Biochemist: A phenylalanine is the lone aromatic residue in this site on a universal stress protein from Enterobacterales, and it sits on a helix beside the protein's last strand.

The target sequence is: MANKYLVAIDLLEDNRIQRMIADIQFLGSKPENYFHFITVMPNLRSLEAYGLNCDSPSVVEKKQQALILLTEKLERCVKQQFNLPKEQYQCHAVIGTPNYNILELAENIDADTIIIGSSSRNQRNILLGSTADYIVNNTSRSVMVIRK

The starting minibinder, 72 residues long, is: MKTALDIIAQAPAELSELIPAPRLVIMIDPNDDDPTLADAEIIFRKNGKKNTISLKIDMEKEEYTYEYEEEN

A model of the two together, with the target as the first chain:
């Protein structure tokens, strides 16, 4: 049975990415499965933290440039880490609130399962770990949470 | 070596009968000190009650134990 997965990637949290590699590769070993990867950058003030340099003169052009660069960063990450056939996935970069954008994309693609990393310990801000809690409590779709 | 998901997917018919719900929440907690070990929880609702299957998984040995709990 073909399954559609929405995988939320936090490009600033390499440990969360590393912990899901084996599971994503297992799921992707079944050629009928398809993956949507999403990363959400909170706002343009975060560009430096993501290692992105945008020198466009307007806010509109800077946002467009940021989305292109963020998409490229996500695509490199997915290609390097998960080793999935290109026909089995696509990548989505968004600027905005993670909670809202992850749920909206899940609905738009009619995802069967949302895959997200979470840490309830050693977060500098425990509230940042609440994205997984929010998703679990606000979707009717299956959720896989890879913790620690 | 099989992943935690691979082991869960191949669990005995007993687990398949316990998980009839269309919506699952699966928590996977790999062990920091031993990458061959993981804990997992499979959470679903049955008749409005939360049900939890807690697994201790050895991915190298391809073995697991589990406990089942339904909330009161």
């Amino acid at each position: 049975m073909a399954n559609k997965y929405l995988v939320a990637i936090d490009l600033l949290e390499d440990n969360r990415i590393q912990r899901m590699i084996a599971d994503i590769q297992f799921l992707g070993s079944k050629p009928e499965n398809y993956f949507h990867f999403i990363t959400v950058m909170p706002n343009l003030r975060s560009l430096e933290a993501y290692g992105l340099n945008c020198d466009s003169p307007s806010v509109v052009e800077k946002k467009q440039q940021a989305l292109i660069l963020l998409t490229e960063k996500l695509e490199r990450c997915v290609k390097q880490q998960f080793n999935l056939p290109k026909e089995q996935y696509q990548c989505h970069a968004v600027i905005g609130t993670p909670n809202y954008n992850i749920l909206e994309l899940a609905e738009n693609i009619d995802a069967d399962t949302i895959i997200i990393g979470s840490s309830s310990r050693n977060q500098r801000n425990i509230l940042l770990g609440s994205t997984a809690d929010y998703i679990v409590n606000n979707t009717s779709r299956s959720v896989m949470v890879i913790r620690k | 070596m099989k992943t935690a998901l691979d082991i869960i997917a191949q669990a005995p018919a007993e687990l398949s009968e316990l998980i009839p719900a269309p919506r699952l929440v699966i928590m996977i907690d790999p062990n920091d000190d031993d990458p061959t070990l993981a804990d997992a929880e499979i959470i679903f609702r049955k008749n409005g009650k939360k049900n939890t299957i807690s697994l201790k998984i050895d991915m190298e040995k391809e073995e697991y134990t589990y406990e089942y709990e339904e909330e009161n």

How do they meet?

Structural biologist: All structures and outcomes here are computational predictions, not experimental measurements. The binder's first strand pairs with the target's last, with backbone hydrogen bonds from binder L24, I26 and I28 to target V143, V145 and R147. The binder's first helix rests against that phenylalanine, target F26.

Biochemist: What does L5W/R23E do?

Structural biologist: Binder L5, in the helix, lies against target D23, F26, L27 and M144. Binder R23, in a loop, hydrogen-bonds to the backbone of target V136, T139 and R141. The design scores about level with the start, which stays in place. The binder sits differently, though, with W5 on target I126, L128 and V136, and E23 against target K148, so the tie says little about either edit in the original arrangement.

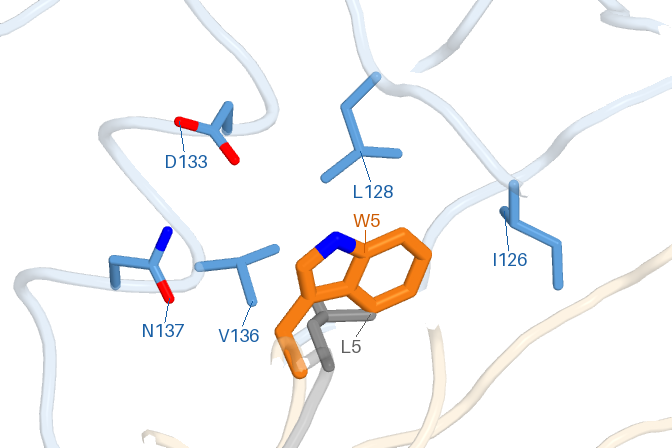
L5W near target I126, L128 and V136, with the old binder laid onto the new pose, the old side chain gray, the new one orange and target residues blue. Only one of the repeated predictions is pictured each time, with dashes for its possible hydrogen bonds; the text counts only contacts that most of the models share.

Biochemist: And P30H, on the starting binder?

Structural biologist: P30, in the first strand, only grazes target R147 and K148. The edit is predicted to improve binding, making this the best design so far. H30 hydrogen-bonds to target D23, so the gain plausibly comes from a polar group that proline cannot offer.

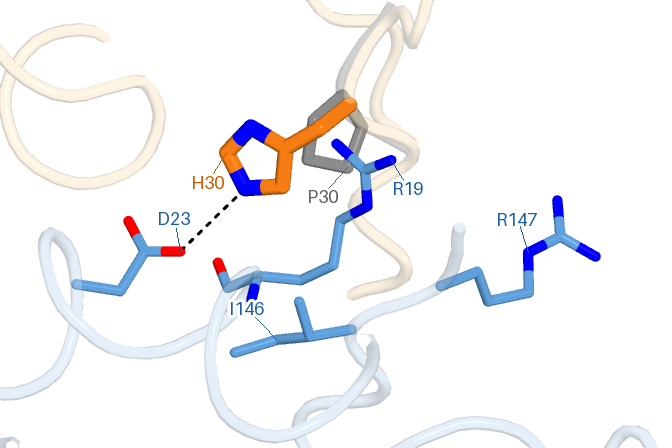
P30H with target R19, D23, I146 and R147.

Biochemist: Keeping H30, what about V25W?

Structural biologist: V25 points from the pairing strand onto target V136. This design scores far below the best so far and is dropped. The calculation finds no reliable placement for the binder, so there are no new contacts to read. Tryptophan may simply be too large for the space beside the paired strands.

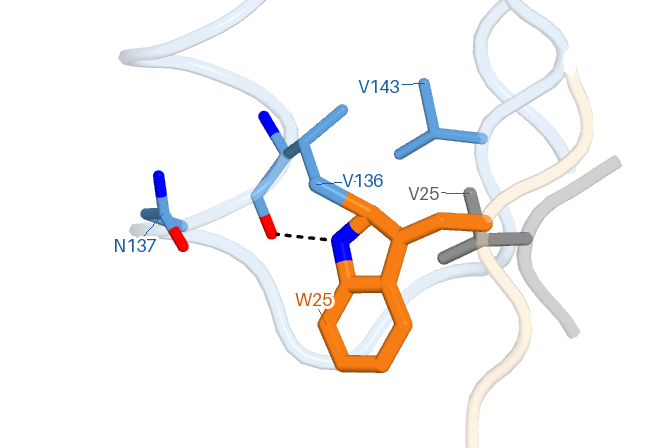
V25W with target V136, N137 and V143.

Biochemist: How does D6E/M27D fare?

Structural biologist: Binder D6, in the helix, touches target F26, and binder M27, in the strand, touches target V145. The pair is favored by the calculation, and both edits are carried forward. E6 stays on F26, while D27 keeps the V145 contact and forms salt bridges with target R121 and R147.

Elsewhere, binder T3 gains a hydrogen bond to target D23, binder A9 reaches F26, and H30 trades its D23 bond for one to the R147 backbone. Binder I28 loses contact with target M144, and binder D29 loses its salt bridge to R147. A carboxylate between arginines is an attractive explanation, but neither edit is tested alone.

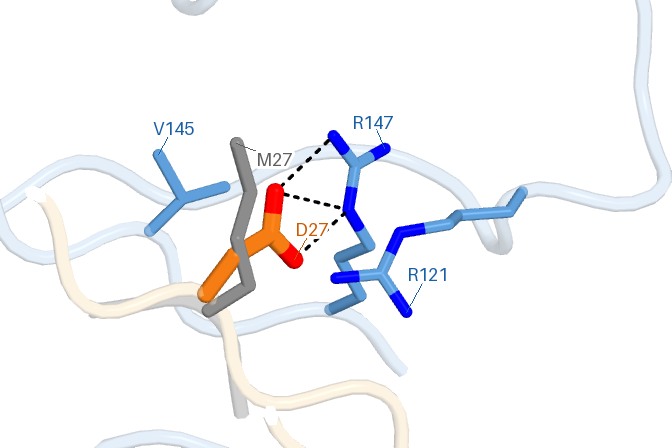
M27D with target R121, V145 and R147.

Biochemist: What happens with H30W?

Structural biologist: H30 now leans on target R19 as well as bonding to the R147 backbone. The tryptophan design is predicted to bind more weakly, so histidine stays. W30 still touches R19 but lacks the hydrogen bond. That loss probably outweighs a new bond between the backbone of binder L5 and target D23.

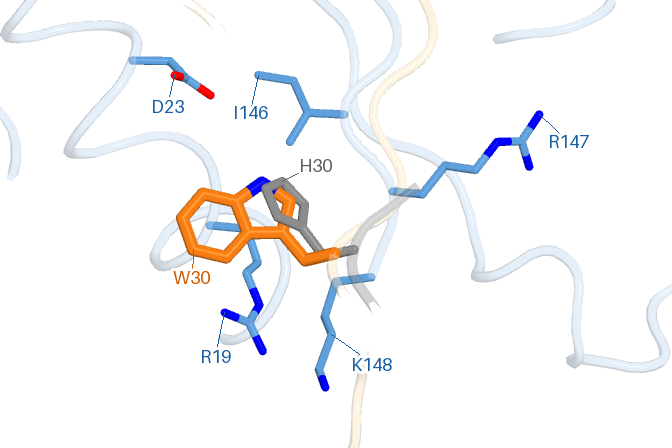
H30W with target R19, D23, I146, R147 and K148.

Biochemist: And P22G?

Structural biologist: P22, in the loop leading into the pairing strand, hardly reaches target S142. Glycine scores above the best design so far and is kept. G22 has the same marginal contact, so the contacts don't explain the gain. Perhaps a more flexible loop lets neighboring R23 and the strand settle more comfortably.

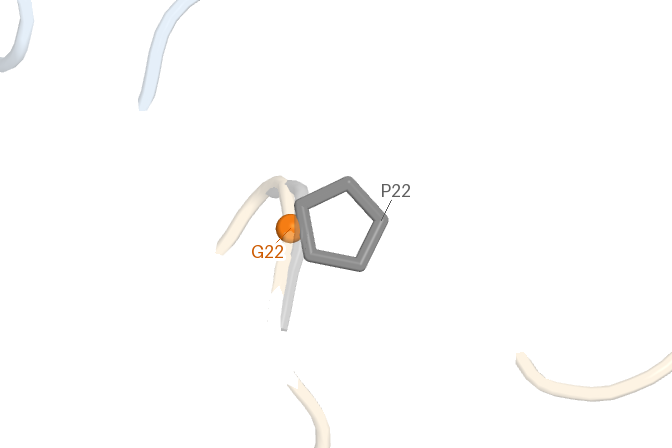
P22G, with no target residue close enough to be drawn.

Biochemist: So we carry D6E/P22G/M27D/P30H. What does I26M do there?

Structural biologist: I26 makes backbone hydrogen bonds with target V143 and V145 and, in this design, rests against target M144. Predicted binding is essentially unchanged, and I26 is retained. M26 makes the same contacts, which suggests that another hydrophobic side chain will serve while the backbone pairing holds.

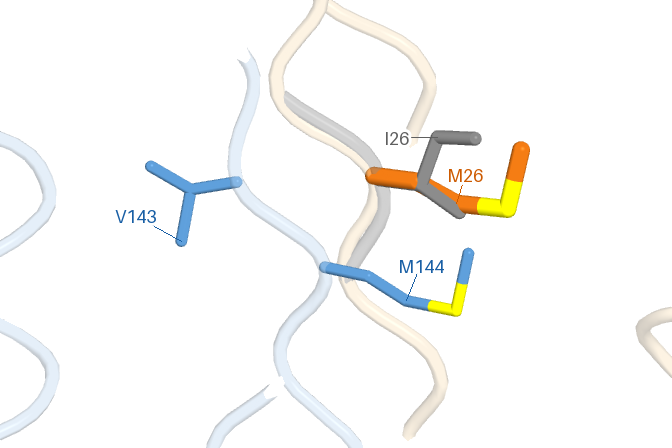
I26M with target V143 and M144.

Biochemist: What about R23L?

Structural biologist: Binder R23 lies along target S140 and R141 while bonding to the backbone of V136, T139 and R141. Leucine is strongly disfavored by the calculation and is not kept. It still touches S140 and R141, but the hydrogen bonds disappear. A new backbone pairing of binder H30 with target R147, and a contact of binder E41 with target R121, do not compensate. Arginine probably suits this spot because it donates hydrogen bonds to exposed carbonyls where a target helix runs into a loop, which leucine's side chain cannot do.

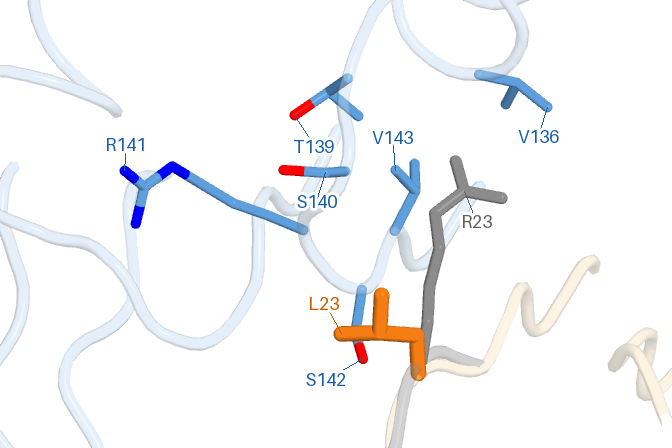
R23L with target V136, T139, S140 and R141 among the surrounding residues.

Biochemist: How does E6K compare?

Structural biologist: E6 sits on the binder helix against target F26. Reversing its charge is predicted to impair binding, so glutamate remains. K6 also touches F26, and the backbone of binder L5 gains a bond to target D23, so the contacts offer no clear cause. One possibility is that added positive charge is unwelcome near such an arginine-rich site.

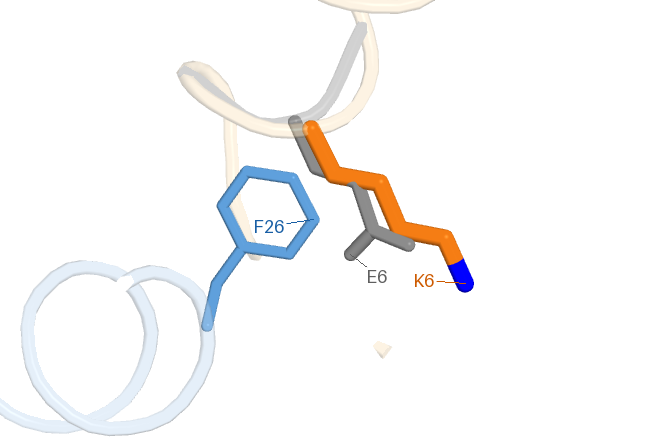
E6K with target F26.

Biochemist: And D29Y, in the strand?

Structural biologist: Binder D29 hydrogen-bonds to target S120 and the R121 backbone, forms a salt bridge with R121, and touches R147. Tyrosine scores below the best design so far and is set aside. Y29 lies against both arginines without those polar bonds. Binder D27 also loses its R121 salt bridge and its packing against V145 and R147, although H30 gains a backbone pairing with R147. The small, charged aspartate seems to support a network that a bulky, neutral ring disturbs.

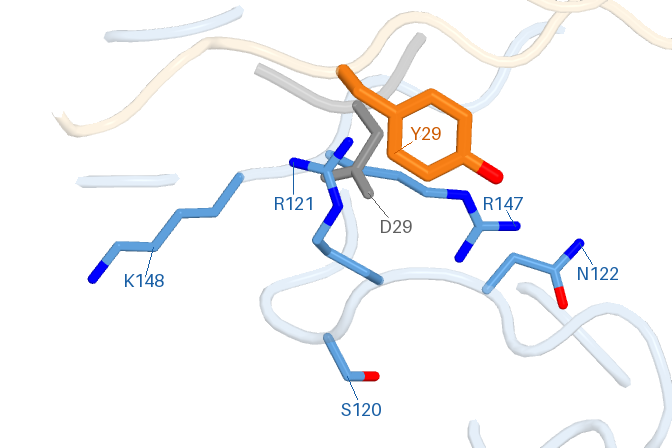
D29Y with target S120, R121, N122, R147 and K148.

Biochemist: What comes of R23A/H30S?

Structural biologist: R23 holds the target backbone at V136, T139 and R141, while H30 touches target R19 and bonds to the R147 backbone. This design is predicted to bind much more weakly, and neither edit is kept. A23 only skims target S140, R141 and S142, and S30 scarcely meets R147. Target R121 also loses its salt bridge with binder D27 and its packing with D29. Both ends of the pairing strand probably loosen. The loss resembles that with R23L, but it can't be divided between these edits.

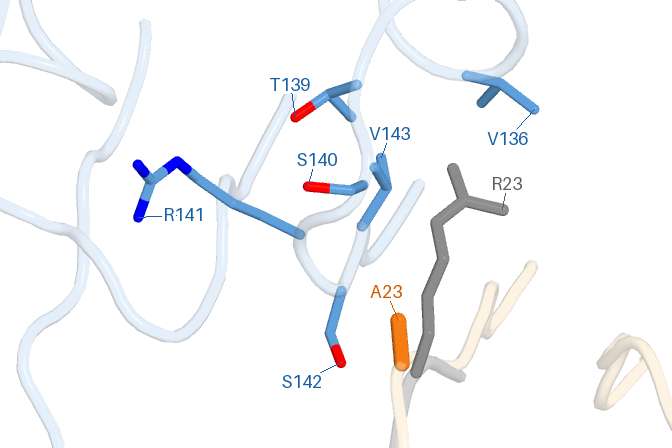
R23A with target V136, T139, S140, R141, S142 and V143.

Biochemist: What about P35A?

Structural biologist: P35 lies in a binder loop with no lasting contact to the target. The calculation has no real preference, so proline stays. A35 makes no lasting contact either, presumably because this position lies outside the interface.

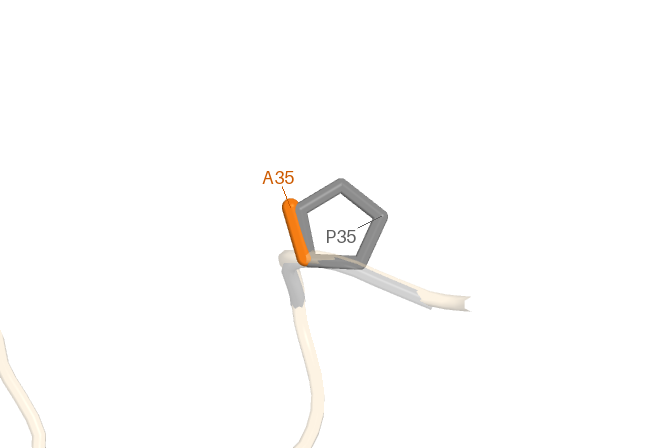
P35A, with no target residue near enough to be shown.

Biochemist: And G22H/I26V?

Structural biologist: Binder G22 just brushes target S142, and I26 pairs with target V143 and V145 while touching M144. The combination is disfavored by the calculation, leaving the best design so far in place. H22 and V26 reproduce those contacts, so the cause isn't visible there. The loop may miss glycine's flexibility, or the shorter valine may cover M144 less well; this design cannot tell us which.

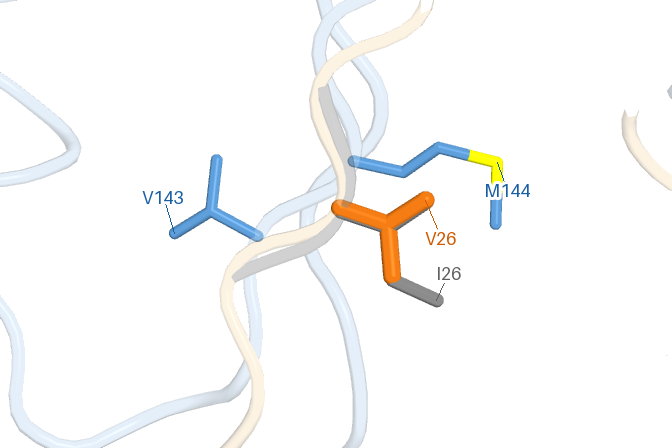
I26V with target V143 and M144.

Biochemist: How does I26F do by itself?

Structural biologist: It replaces the same isoleucine, beside target M144 and paired with V143 and V145. The two designs score about alike, and I26 remains. The binder's new F26 preserves the pairing and the M144 contact. Taken with methionine, this suggests room for fairly large hydrophobic side chains of different shapes.

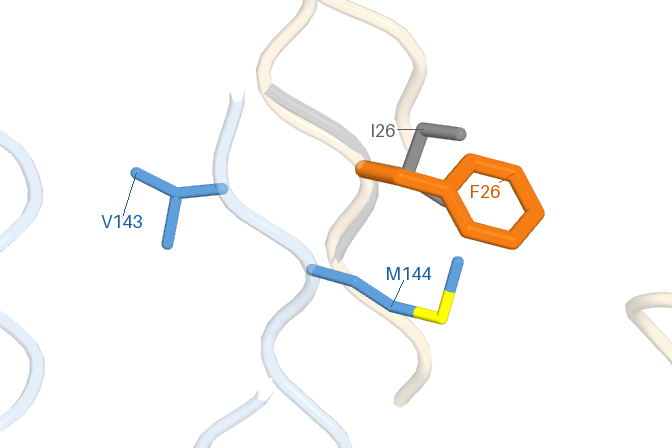
I26F with target V143 and M144.

Biochemist: What does I28D/D39W do?

Structural biologist: Binder I28 pairs through its backbone with target V145 and R147, whereas D39, in the second strand, has no persistent target contact. These edits are predicted to impair binding severely and are discarded. No trustworthy bound arrangement emerges. Aspartate is a poor strand former and might disrupt the pairing, but tryptophan could also disturb the binder, so neither can be singled out.

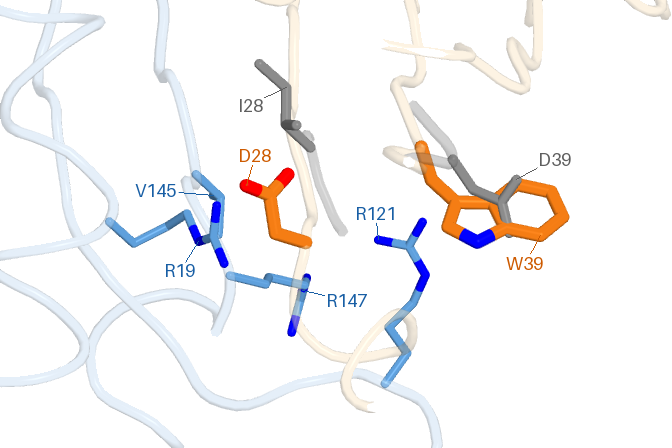
I28D/D39W laid onto the earlier design's pose, with target R19, R121, V145 and R147.

Biochemist: And H30N?

Structural biologist: H30 contacts target R19 and hydrogen-bonds to the R147 backbone. Asparagine leaves predicted binding about where it is, so histidine is retained. N30 keeps both interactions. Since tryptophan loses the bond and scores below histidine, a well-placed polar group seems to matter more here than a ring.

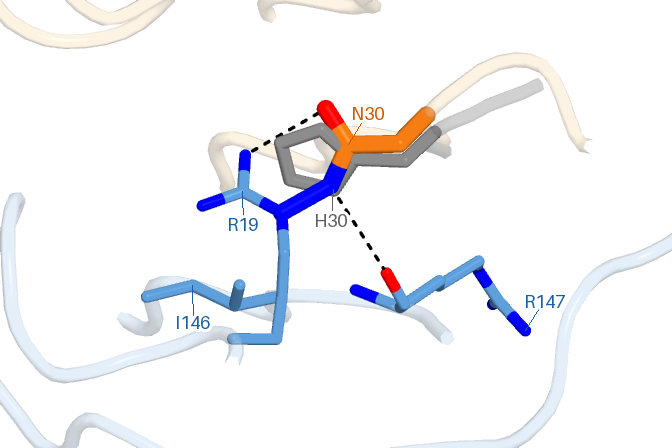
H30N with target R19, I146 and R147.

Biochemist: Which design comes out best overall?

Structural biologist: The one carrying D6E/P22G/M27D/P30H. It is predicted to bind far more tightly than the start, and its interface is modelled with confidence.

Its sequence is: MKTALEIIAQAPAELSELIPAGRLVIDIDHNDDDPTLADAEIIFRKNGKKNTISLKIDMEKEEYTYEYEEEN

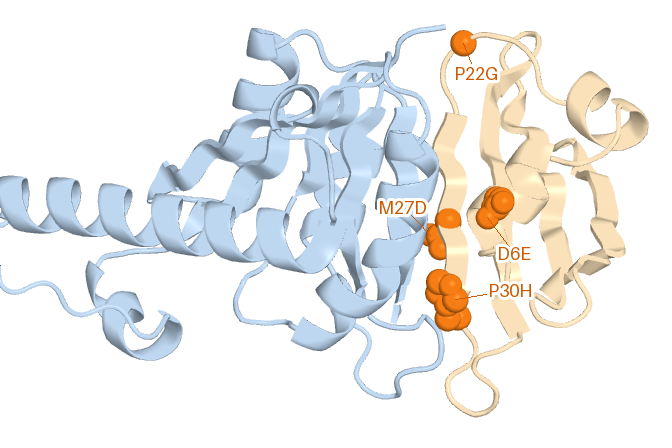
The whole final complex, with the target pale blue, the binder pale orange and the side chains that differ from the start as orange spheres.

Biochemist: What does this target want from a binder, then?

Structural biologist: The predictions favor a strand that pairs with target V143, V145 and R147 through binder positions 24, 26 and 28, alongside a helix that covers target F26 with L5, E6 and A9. Leading into that strand, they favor glycine at 22 and an arginine at 23 that bonds to the target backbone. Along it, they favor compact valine at 25 and a sizeable hydrophobic residue at 26, where isoleucine, methionine and phenylalanine are comparable. The preferred design keeps isoleucine at 28 and presents aspartates at 27 and 29 to target R121 and R147. At 30, either histidine or asparagine supplies a hydrogen bond.

In this arrangement, the calculations argue most strongly against tryptophan at 25, losing the hydrogen bonds of R23, and the I28D/D39W pair. They also disfavor lysine at 6, tyrosine at 29, tryptophan at 30, proline at 22 or 30, and the G22H/I26V pair.